# Side-chain swaps in a minibinder against an SRPBCC family protein

The target is an SRPBCC family protein, or possibly one domain of it, from an Acholeplasmataceae bacterium. Its binding site spans helices, strands and loops, with nonpolar side chains among polar and charged ones. The binder is an 89-residue minibinder that meets it with two helices. All structures and binding effects described here are computed, not measured.

Target sequence: MKYQCAVVIDAAIEKVTASFLEIMIMSRTLAPGSETVFSYNLGDREVVMKETIESCDLPGELVVIYEIDGVWNRCVNRFTEEDGKVVFTIESEFVFADDPPVNEENFRNKTQKQMEDFKALVEGNL

Starting binder: GEREKKIAELQKILAAAQATAAKTEKMLMDKLKKHHKKSLKAEKAGDKKKEKKNYKKAQKAYRQLALPSHAAVTFIELVKGEIKTLKAQ

The predicted pose of the binder on its target:
Amino acid sequence: MKYQCAVVIDAAIEKVTASFLEIMIMSRTLAPGSETVFSYNLGDREVVMKETIESCDLPGELVVIYEIDGVWNRCVNRFTEEDGKVVFTIESEFVFADDPPVNEENFRNKTQKQMEDFKALVEGNL
Amino acid sequence: GEREKKIAELQKILAAAQATAAKTEKMLMDKLKKHHKKSLKAEKAGDKKKEKKNYKKAQKAYRQLALPSHAAVTFIELVKGEIKTLKAQ
Repeated sequence: MKYQCAVVIDAAIEKVTASFLEIMIMSRTLAPGSETVFSYNLGDREVVMKETIESCDLPGELVVIYEIDGVWNRCVNRFTEEDGKVVFTIESEFVFADDPPVNEENFRNKTQKQMEDFKALVEGNL
Repeated sequence: GEREKKIAELQKILAAAQATAAKTEKMLMDKLKKHHKKSLKAEKAGDKKKEKKNYKKAQKAYRQLALPSHAAVTFIELVKGEIKTLKAQ
């Protein structure tokens, strides 16, 4: 399963990337291979996720892998300056161990919604 | 049978996960909007210290929402998929 989402953010790329790291990335170190494990409860179930930095070439690109039991997700986060604004894209790829009948639209819509909320926060437009 | 019992168990897990995710999202979005409004009000008043403080609180609220939400969608979709598979057998 593979999809791409994008937003255009009216802010300086330095602010966008600093905010992105503060808000959307768990790891405080960006060296390739850096791992951070976090968990939270969804009802009575604990969900454990591992975040691994694959590569860092900021301000332009950060590639991150997320893993939950039976799910591998690779996110390519890109930031490009265009016409005094920042084009922020996420290319997301999922590999499922047992190929379950999941709905790609729900994943893509959630990614897009998060990016729109991030845009609104950075721009001061909530 | 065993399949129907498993489906019922998974439906309970799904409902609890969806309820927790919805409650958490509402609470954190409300907190996000509250601190965003305070930050904007402080900006208009020229109070840079209060503006920055509330912007950071809004960022913190969104961080607490954004990171778990990605994994929550994944978990919920996996449970839905397992139910669908069992019902098709």

Each round makes swaps in the binder and compares the result with the working design, the best up to that point.

Round 1. The swaps are p.His36Asn and p.Phe75His. His36 contacts target Gly124, Asn125 and Leu126, while Phe75 rests on target Leu42, Arg45 and Val47. Predicted binding is weaker, and both are dropped. Asn36 holds only Leu126. His75 keeps the same neighbours, but its polar ring probably suits this largely nonpolar patch less well.

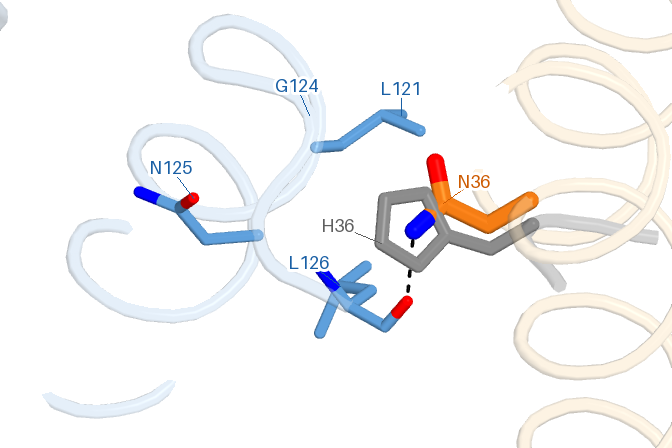
The p.His36Asn swap beside target Gly124, Asn125 and Leu126, with the old side chain gray, the new one orange and target residues blue. Here and below, any dashes link polar atoms that lie close in one sampled model; the text counts only contacts that most of the models share.

Round 2. Binder Leu40 grazes target Gly124, and binder Pro68 lies against target Tyr40. With p.Leu40Asn and p.Pro68Phe, the modelled interaction gets stronger, and this becomes the working design. Asn40 remains marginal, whereas Phe68 covers both target Tyr40 and Leu42. The added nonpolar surface is a plausible explanation, though the swaps arrive together.

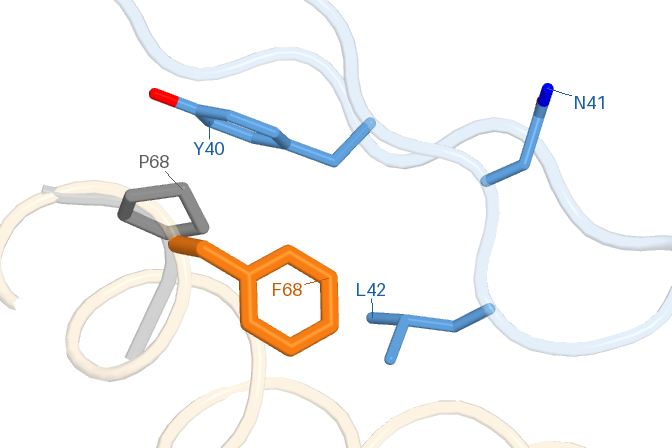
The p.Pro68Phe swap with target Tyr40, Asn41 and Leu42.

Round 3. Here p.His36Asn accompanies p.Gly81Ala. His36 leans on target Gly124 and Leu126, and Gly81 hardly reaches target Pro100 and Pro101. Predicted binding is essentially unchanged, so neither is kept. Asn36 hydrogen-bonds to the Leu126 backbone, and Ala81 meets both prolines and target Val102. Unless these effects cancel, Asn36 is tolerated, which points to His75 as the liability in round 1.

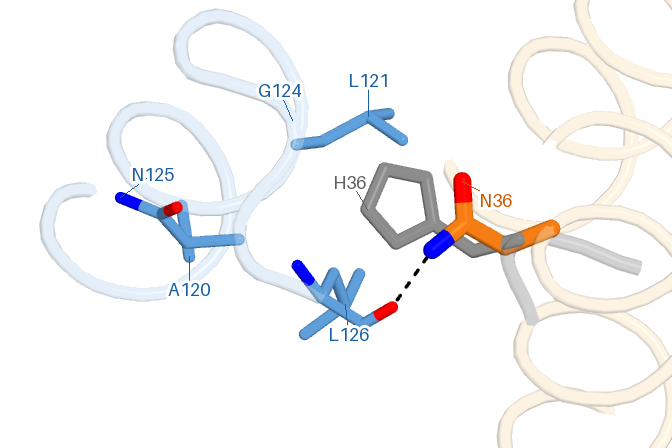
The p.His36Asn swap near target Leu121, Gly124 and Leu126.

Round 4. The swaps p.Ala17Val and p.Val73Pro replace residues touching target Leu42 and Lys110, respectively. The variant is expected to be a much weaker binder and is discarded. Both contacts survive, and Pro73 also reaches target Phe107. Proline cannot donate a backbone hydrogen bond, so it may distort the second helix; crowding by Val17 is also possible.

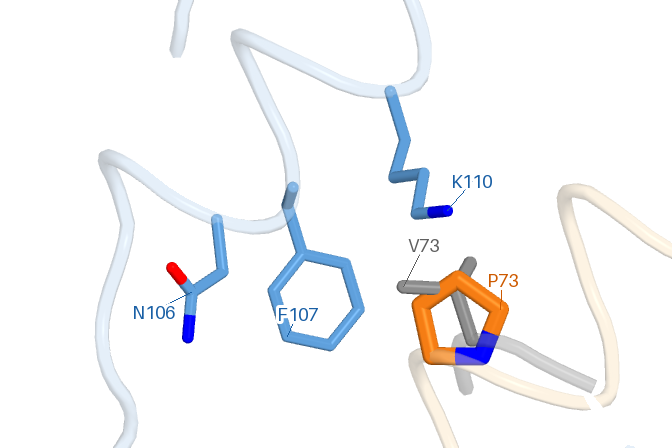
The p.Val73Pro swap with target Asn106, Phe107 and Lys110.

Round 5. This round pairs p.His70Gln with p.Phe75Leu. His70 touches target Met49, Tyr66 and Ile68 and hydrogen-bonds to target Asn73; Phe75 covers target Leu42, Arg45 and Val47. The modelled interaction gets much weaker, and the working design stands. Gln70 keeps the hydrogen bond but loses Tyr66, while Leu75 keeps its neighbours. Removing two flat rings may loosen the fit.

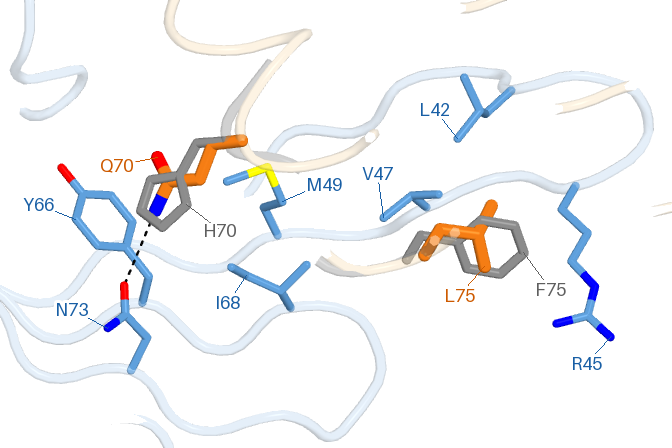
The p.His70Gln and p.Phe75Leu swaps among target Leu42, Arg45, Val47, Met49, Tyr66, Ile68 and Asn73.

Round 6. Ile13 rests on target Arg45, and Glu77 hydrogen-bonds to target Asn106 while touching target Phe107. After p.Ile13Thr and p.Glu77Lys, predicted binding is far weaker, and neither is retained. Thr13 still meets Arg45. Lys77 loses Asn106 and lies against target Phe96, Val102 and Phe107, probably poor surroundings for a positive charge.

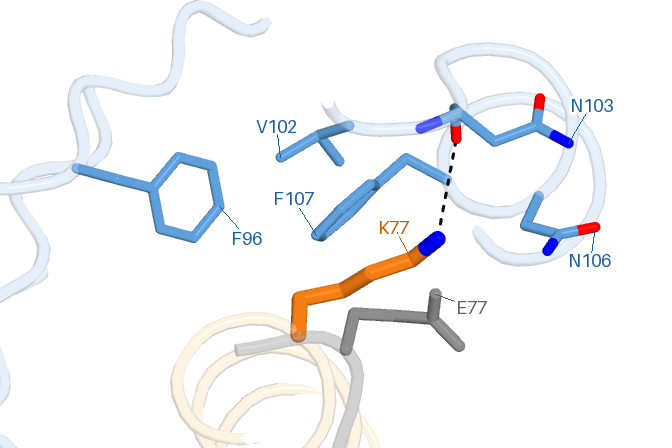
The p.Glu77Lys swap with target Phe96, Val102, Asn106 and Phe107.

Round 7. The swaps are p.Phe75Asp, at the target's Leu42, Arg45 and Val47 patch, and p.Glu77Asn, beside target Asn106 and Phe107. This design is expected to be a weaker binder and is set aside. Asp75 forms a salt bridge with Arg45, and Asn77 preserves the bond to Asn106. The new ion pair apparently cannot repay the loss of the ring, of Glu77, or of both.

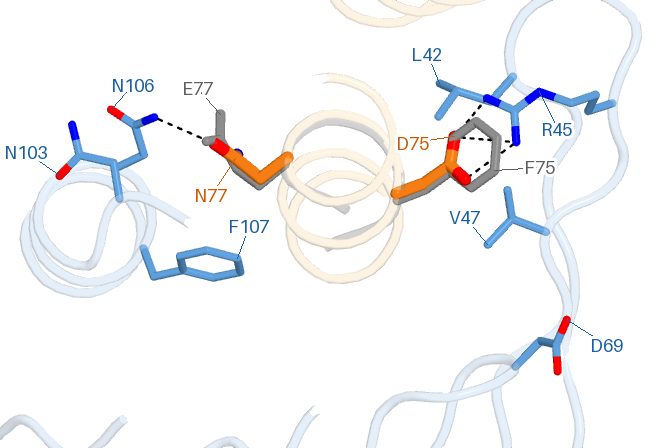
The p.Phe75Asp and p.Glu77Asn swaps near target Leu42, Arg45, Val47, Asn106 and Phe107.

Round 8. His35 has no lasting target contact, and Asn40 only brushes target Gly124. With p.His35Tyr and p.Asn40Leu, the modelled interaction stays about the same, as does the working design. Tyr35 also finds no partner, while Leu40 settles against Gly124. Since restoring leucine has no evident cost, Phe68 probably supplied the gain in round 2.

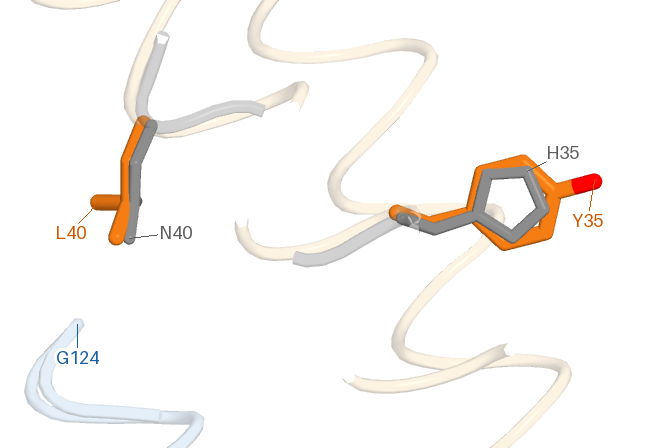
The p.Asn40Leu and p.His35Tyr swaps, with target Gly124.

Round 9. Now p.Ala16Val joins p.Phe75Leu. Ala16 skims target Gly43, and Phe75 sits on target Leu42, Arg45 and Val47. Predicted binding is weaker, so both are dropped. Val16 remains peripheral, and Leu75 loses Arg45, again suggesting that leucine fills this patch less well. The larger fall in round 5 hints that Gln70 carried its own cost.

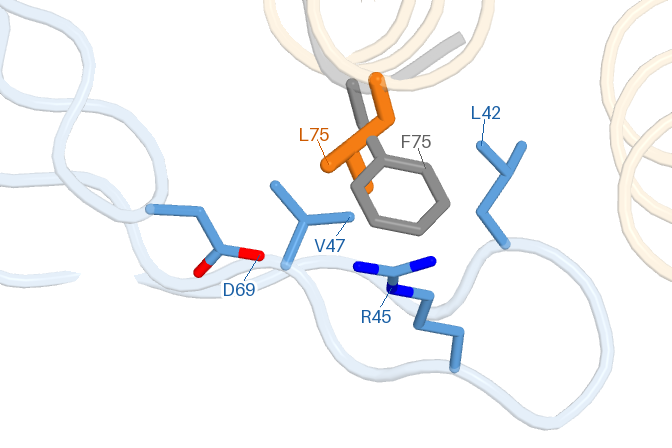
The p.Phe75Leu swap with target Leu42, Arg45, Val47 and Asp69.

Round 10. The swaps p.Phe68Leu and p.Phe75Met remove the rings that flank target Leu42, one also touching target Tyr40 and the other target Arg45 and Val47. The modelled interaction gets weaker, and both phenylalanines stay. Leu68 loses Leu42, while Met75 keeps its partners. Nonpolar character alone seems insufficient at one or both positions.

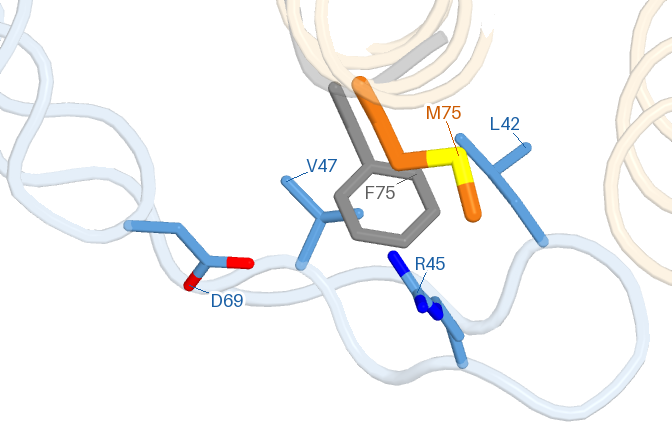
The p.Phe75Met swap with target Leu42, Arg45, Val47 and Asp69.

Round 11. Tyr55 touches target Leu121, and Glu77 meets target Asn106 and Phe107. The variant carrying p.Tyr55Gln and p.Glu77Gln is expected to be a weaker binder and is not kept. Gln55 makes no stable contact, whereas Gln77 preserves the glutamate's contacts. Lost packing at 55 or lost charge at 77 could be responsible.

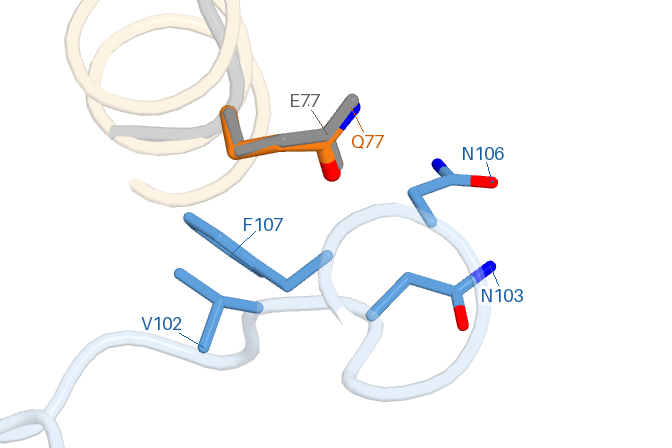
The p.Glu77Gln swap with target Val102, Asn103, Asn106 and Phe107.

Round 12. The swaps are p.Gln59Leu and p.Thr74Ile. Gln59 touches target Ile23, and Thr74 touches target Ile68 and Val71. Predicted binding is stronger, making this the working design. Leu59 adds target Ser19, Glu22 and Leu121, and Ile74 adds target Phe94. Each puts hydrocarbon in place of a polar group beside nonpolar residues, a likely benefit, although their shares cannot be separated.

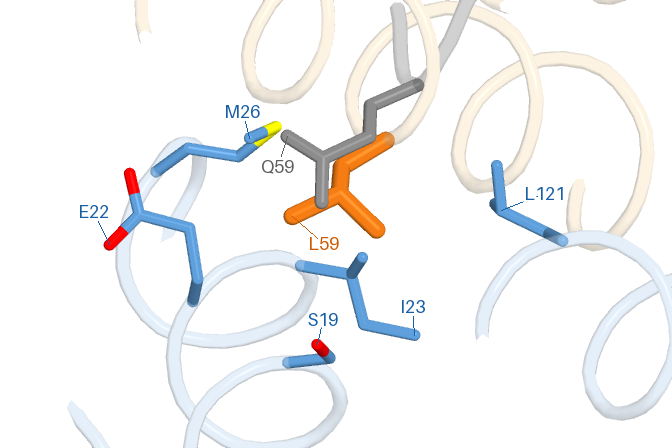
The p.Gln59Leu swap with target Ser19, Glu22, Ile23, Met26 and Leu121.

Round 13. Glu9 scarcely touches target Arg45, while Glu77 is bonded to target Asn106. With p.Glu9Asn and p.Glu77Met, the modelled interaction gets much weaker, and the pair is discarded. Asn9 has no steady partner. Met77 lies against target Phe96, Val102 and Phe107 but loses Asn106, suggesting that nonpolar packing cannot replace that hydrogen bond.

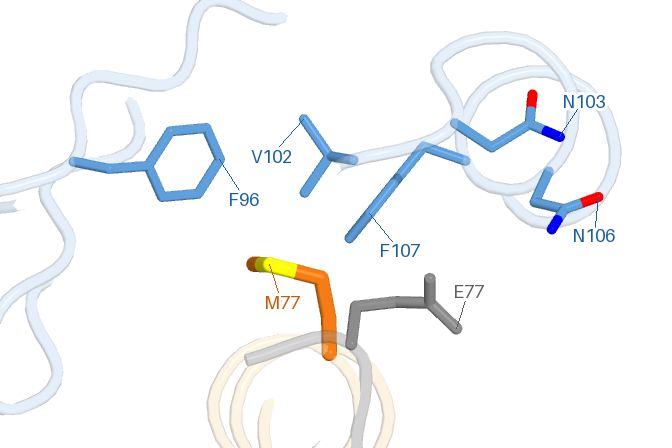
The p.Glu77Met swap with target Phe96, Val102, Asn106 and Phe107.

Round 14. The swaps p.Glu9Asp and p.Ala21Arg alter residues that only graze target Arg45 and Leu42, respectively. Predicted binding is far weaker, and neither is carried forward. Asp9 loses its faint contact, and Arg21 brushes Leu42 and target Lys110. Repulsion from that lysine is possible, but these contacts do not explain so large a fall.

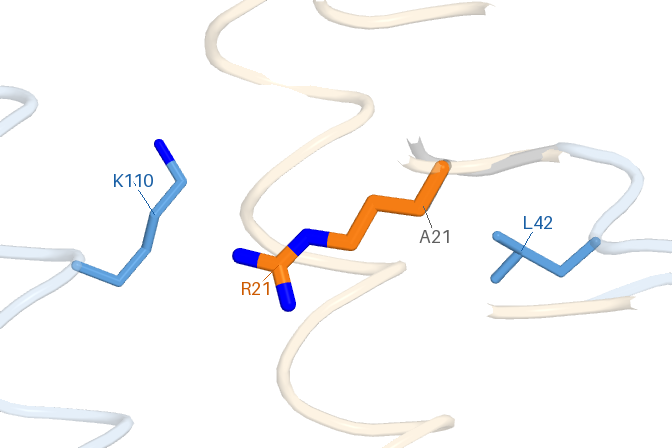
The p.Ala21Arg swap with target Leu42 and Lys110.

Round 15. Leu32 rests on target Leu121 and Leu126, and Glu77 on target Asn106 and Phe107. After p.Leu32His and p.Glu77His, the design is expected to be a much weaker binder, so both are dropped. His32 loses Leu121. His77 bonds to the backbone of target Pro101 instead of Asn106. As with lysine and methionine, leaving Asn106 accompanies a large loss, though the partner swaps may contribute.

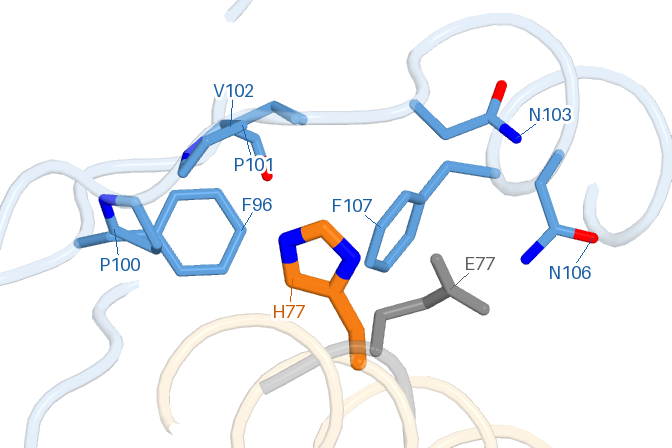
The p.Glu77His swap near target Phe96, Pro101, Val102, Asn106 and Phe107.

Round 16. This round combines p.Glu25Met and p.His70Phe. Glu25 forms a salt bridge with target Lys110; His70 touches target Tyr66 and hydrogen-bonds to target Asn73. The modelled interaction gets far weaker, and the working design stands. Met25 has no stable contact, and Phe70 meets target Met49 and Tyr66 but cannot bond to Asn73. Either lost polar link could matter.

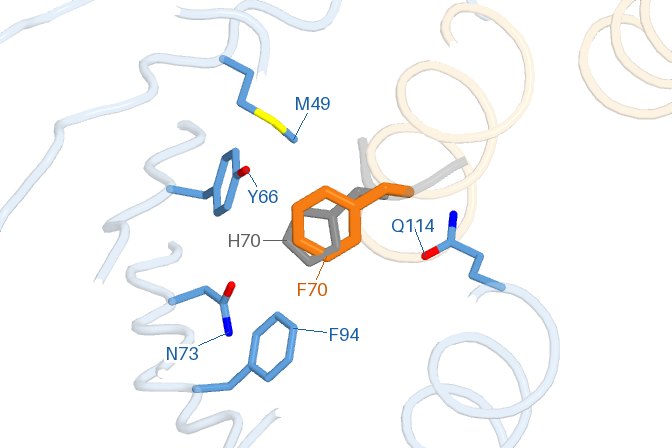
The p.His70Phe swap near target Met49, Tyr66 and Asn73.

Round 17. The swaps are p.Arg63Lys and p.Ala71Lys. Arg63 touches target Ile23 and Met24, hydrogen-bonds to the Ile23 backbone and target Ser27, and forms a salt bridge with target Glu51. Ala71 sits against target Tyr40 and Met49. Predicted binding is much weaker, and neither is kept. Lys63 retains only its packing against Ile23, while Lys71 lies among target Phe38, Tyr40 and Met49. The lost network and a charge in nonpolar surroundings are both plausible causes.

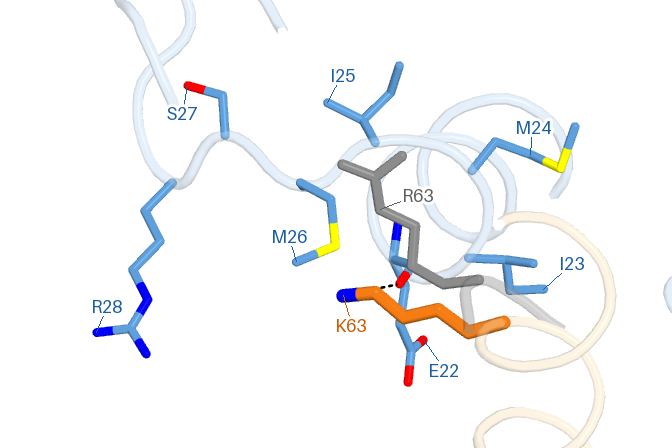
The p.Arg63Lys swap near target Ile23, Met24 and Ser27.

The best design overall comes from round 12 and carries p.Leu40Asn, p.Gln59Leu, p.Pro68Phe and p.Thr74Ile. Its predicted binding is much stronger than that of the starting binder, and its interface is modelled with confidence.

Final binder: GEREKKIAELQKILAAAQATAAKTEKMLMDKLKKHHKKSNKAEKAGDKKKEKKNYKKALKAYRQLALFSHAAVIFIELVKGEIKTLKAQ

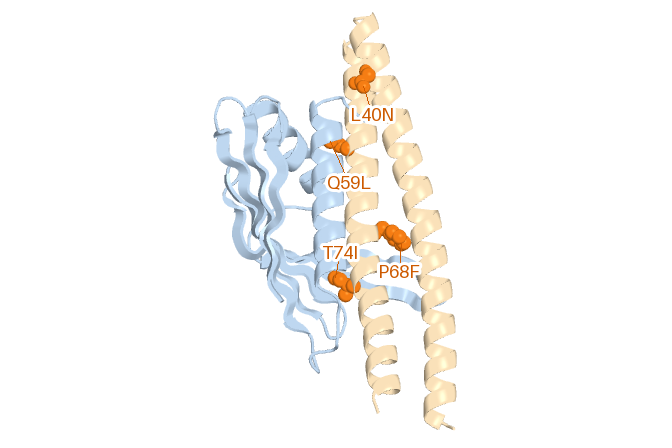
The final complex, with the target pale blue, the binder pale orange and side chains that differ from the start as orange spheres.

The predictions favor a binder whose second helix carries most of the interface, though paired swaps leave individual preferences uncertain. They favor phenylalanines at binder positions 68 and 75 around target Leu42, leucine at 59 against target Ile23 and Leu121, and isoleucine at 74 against target Ile68, Val71 and Phe94. Binder Leu32 and Tyr55 add packing at target Leu121, as does Tyr62, which is never varied.

They also favor keeping specific polar partners: binder Glu77 with target Asn106, His70 with target Asn73, Arg63 with target Ser27 and Glu51, and Glu25 with target Lys110. Binder positions 35, 36, 40 and 81 appear more forgiving. The changes to avoid, by these predictions, are giving up the ring at 75, replacing Glu77 (especially with a residue that leaves Asn106), placing proline at 73, and putting long, positive side chains where Ala21 and Ala71 sit.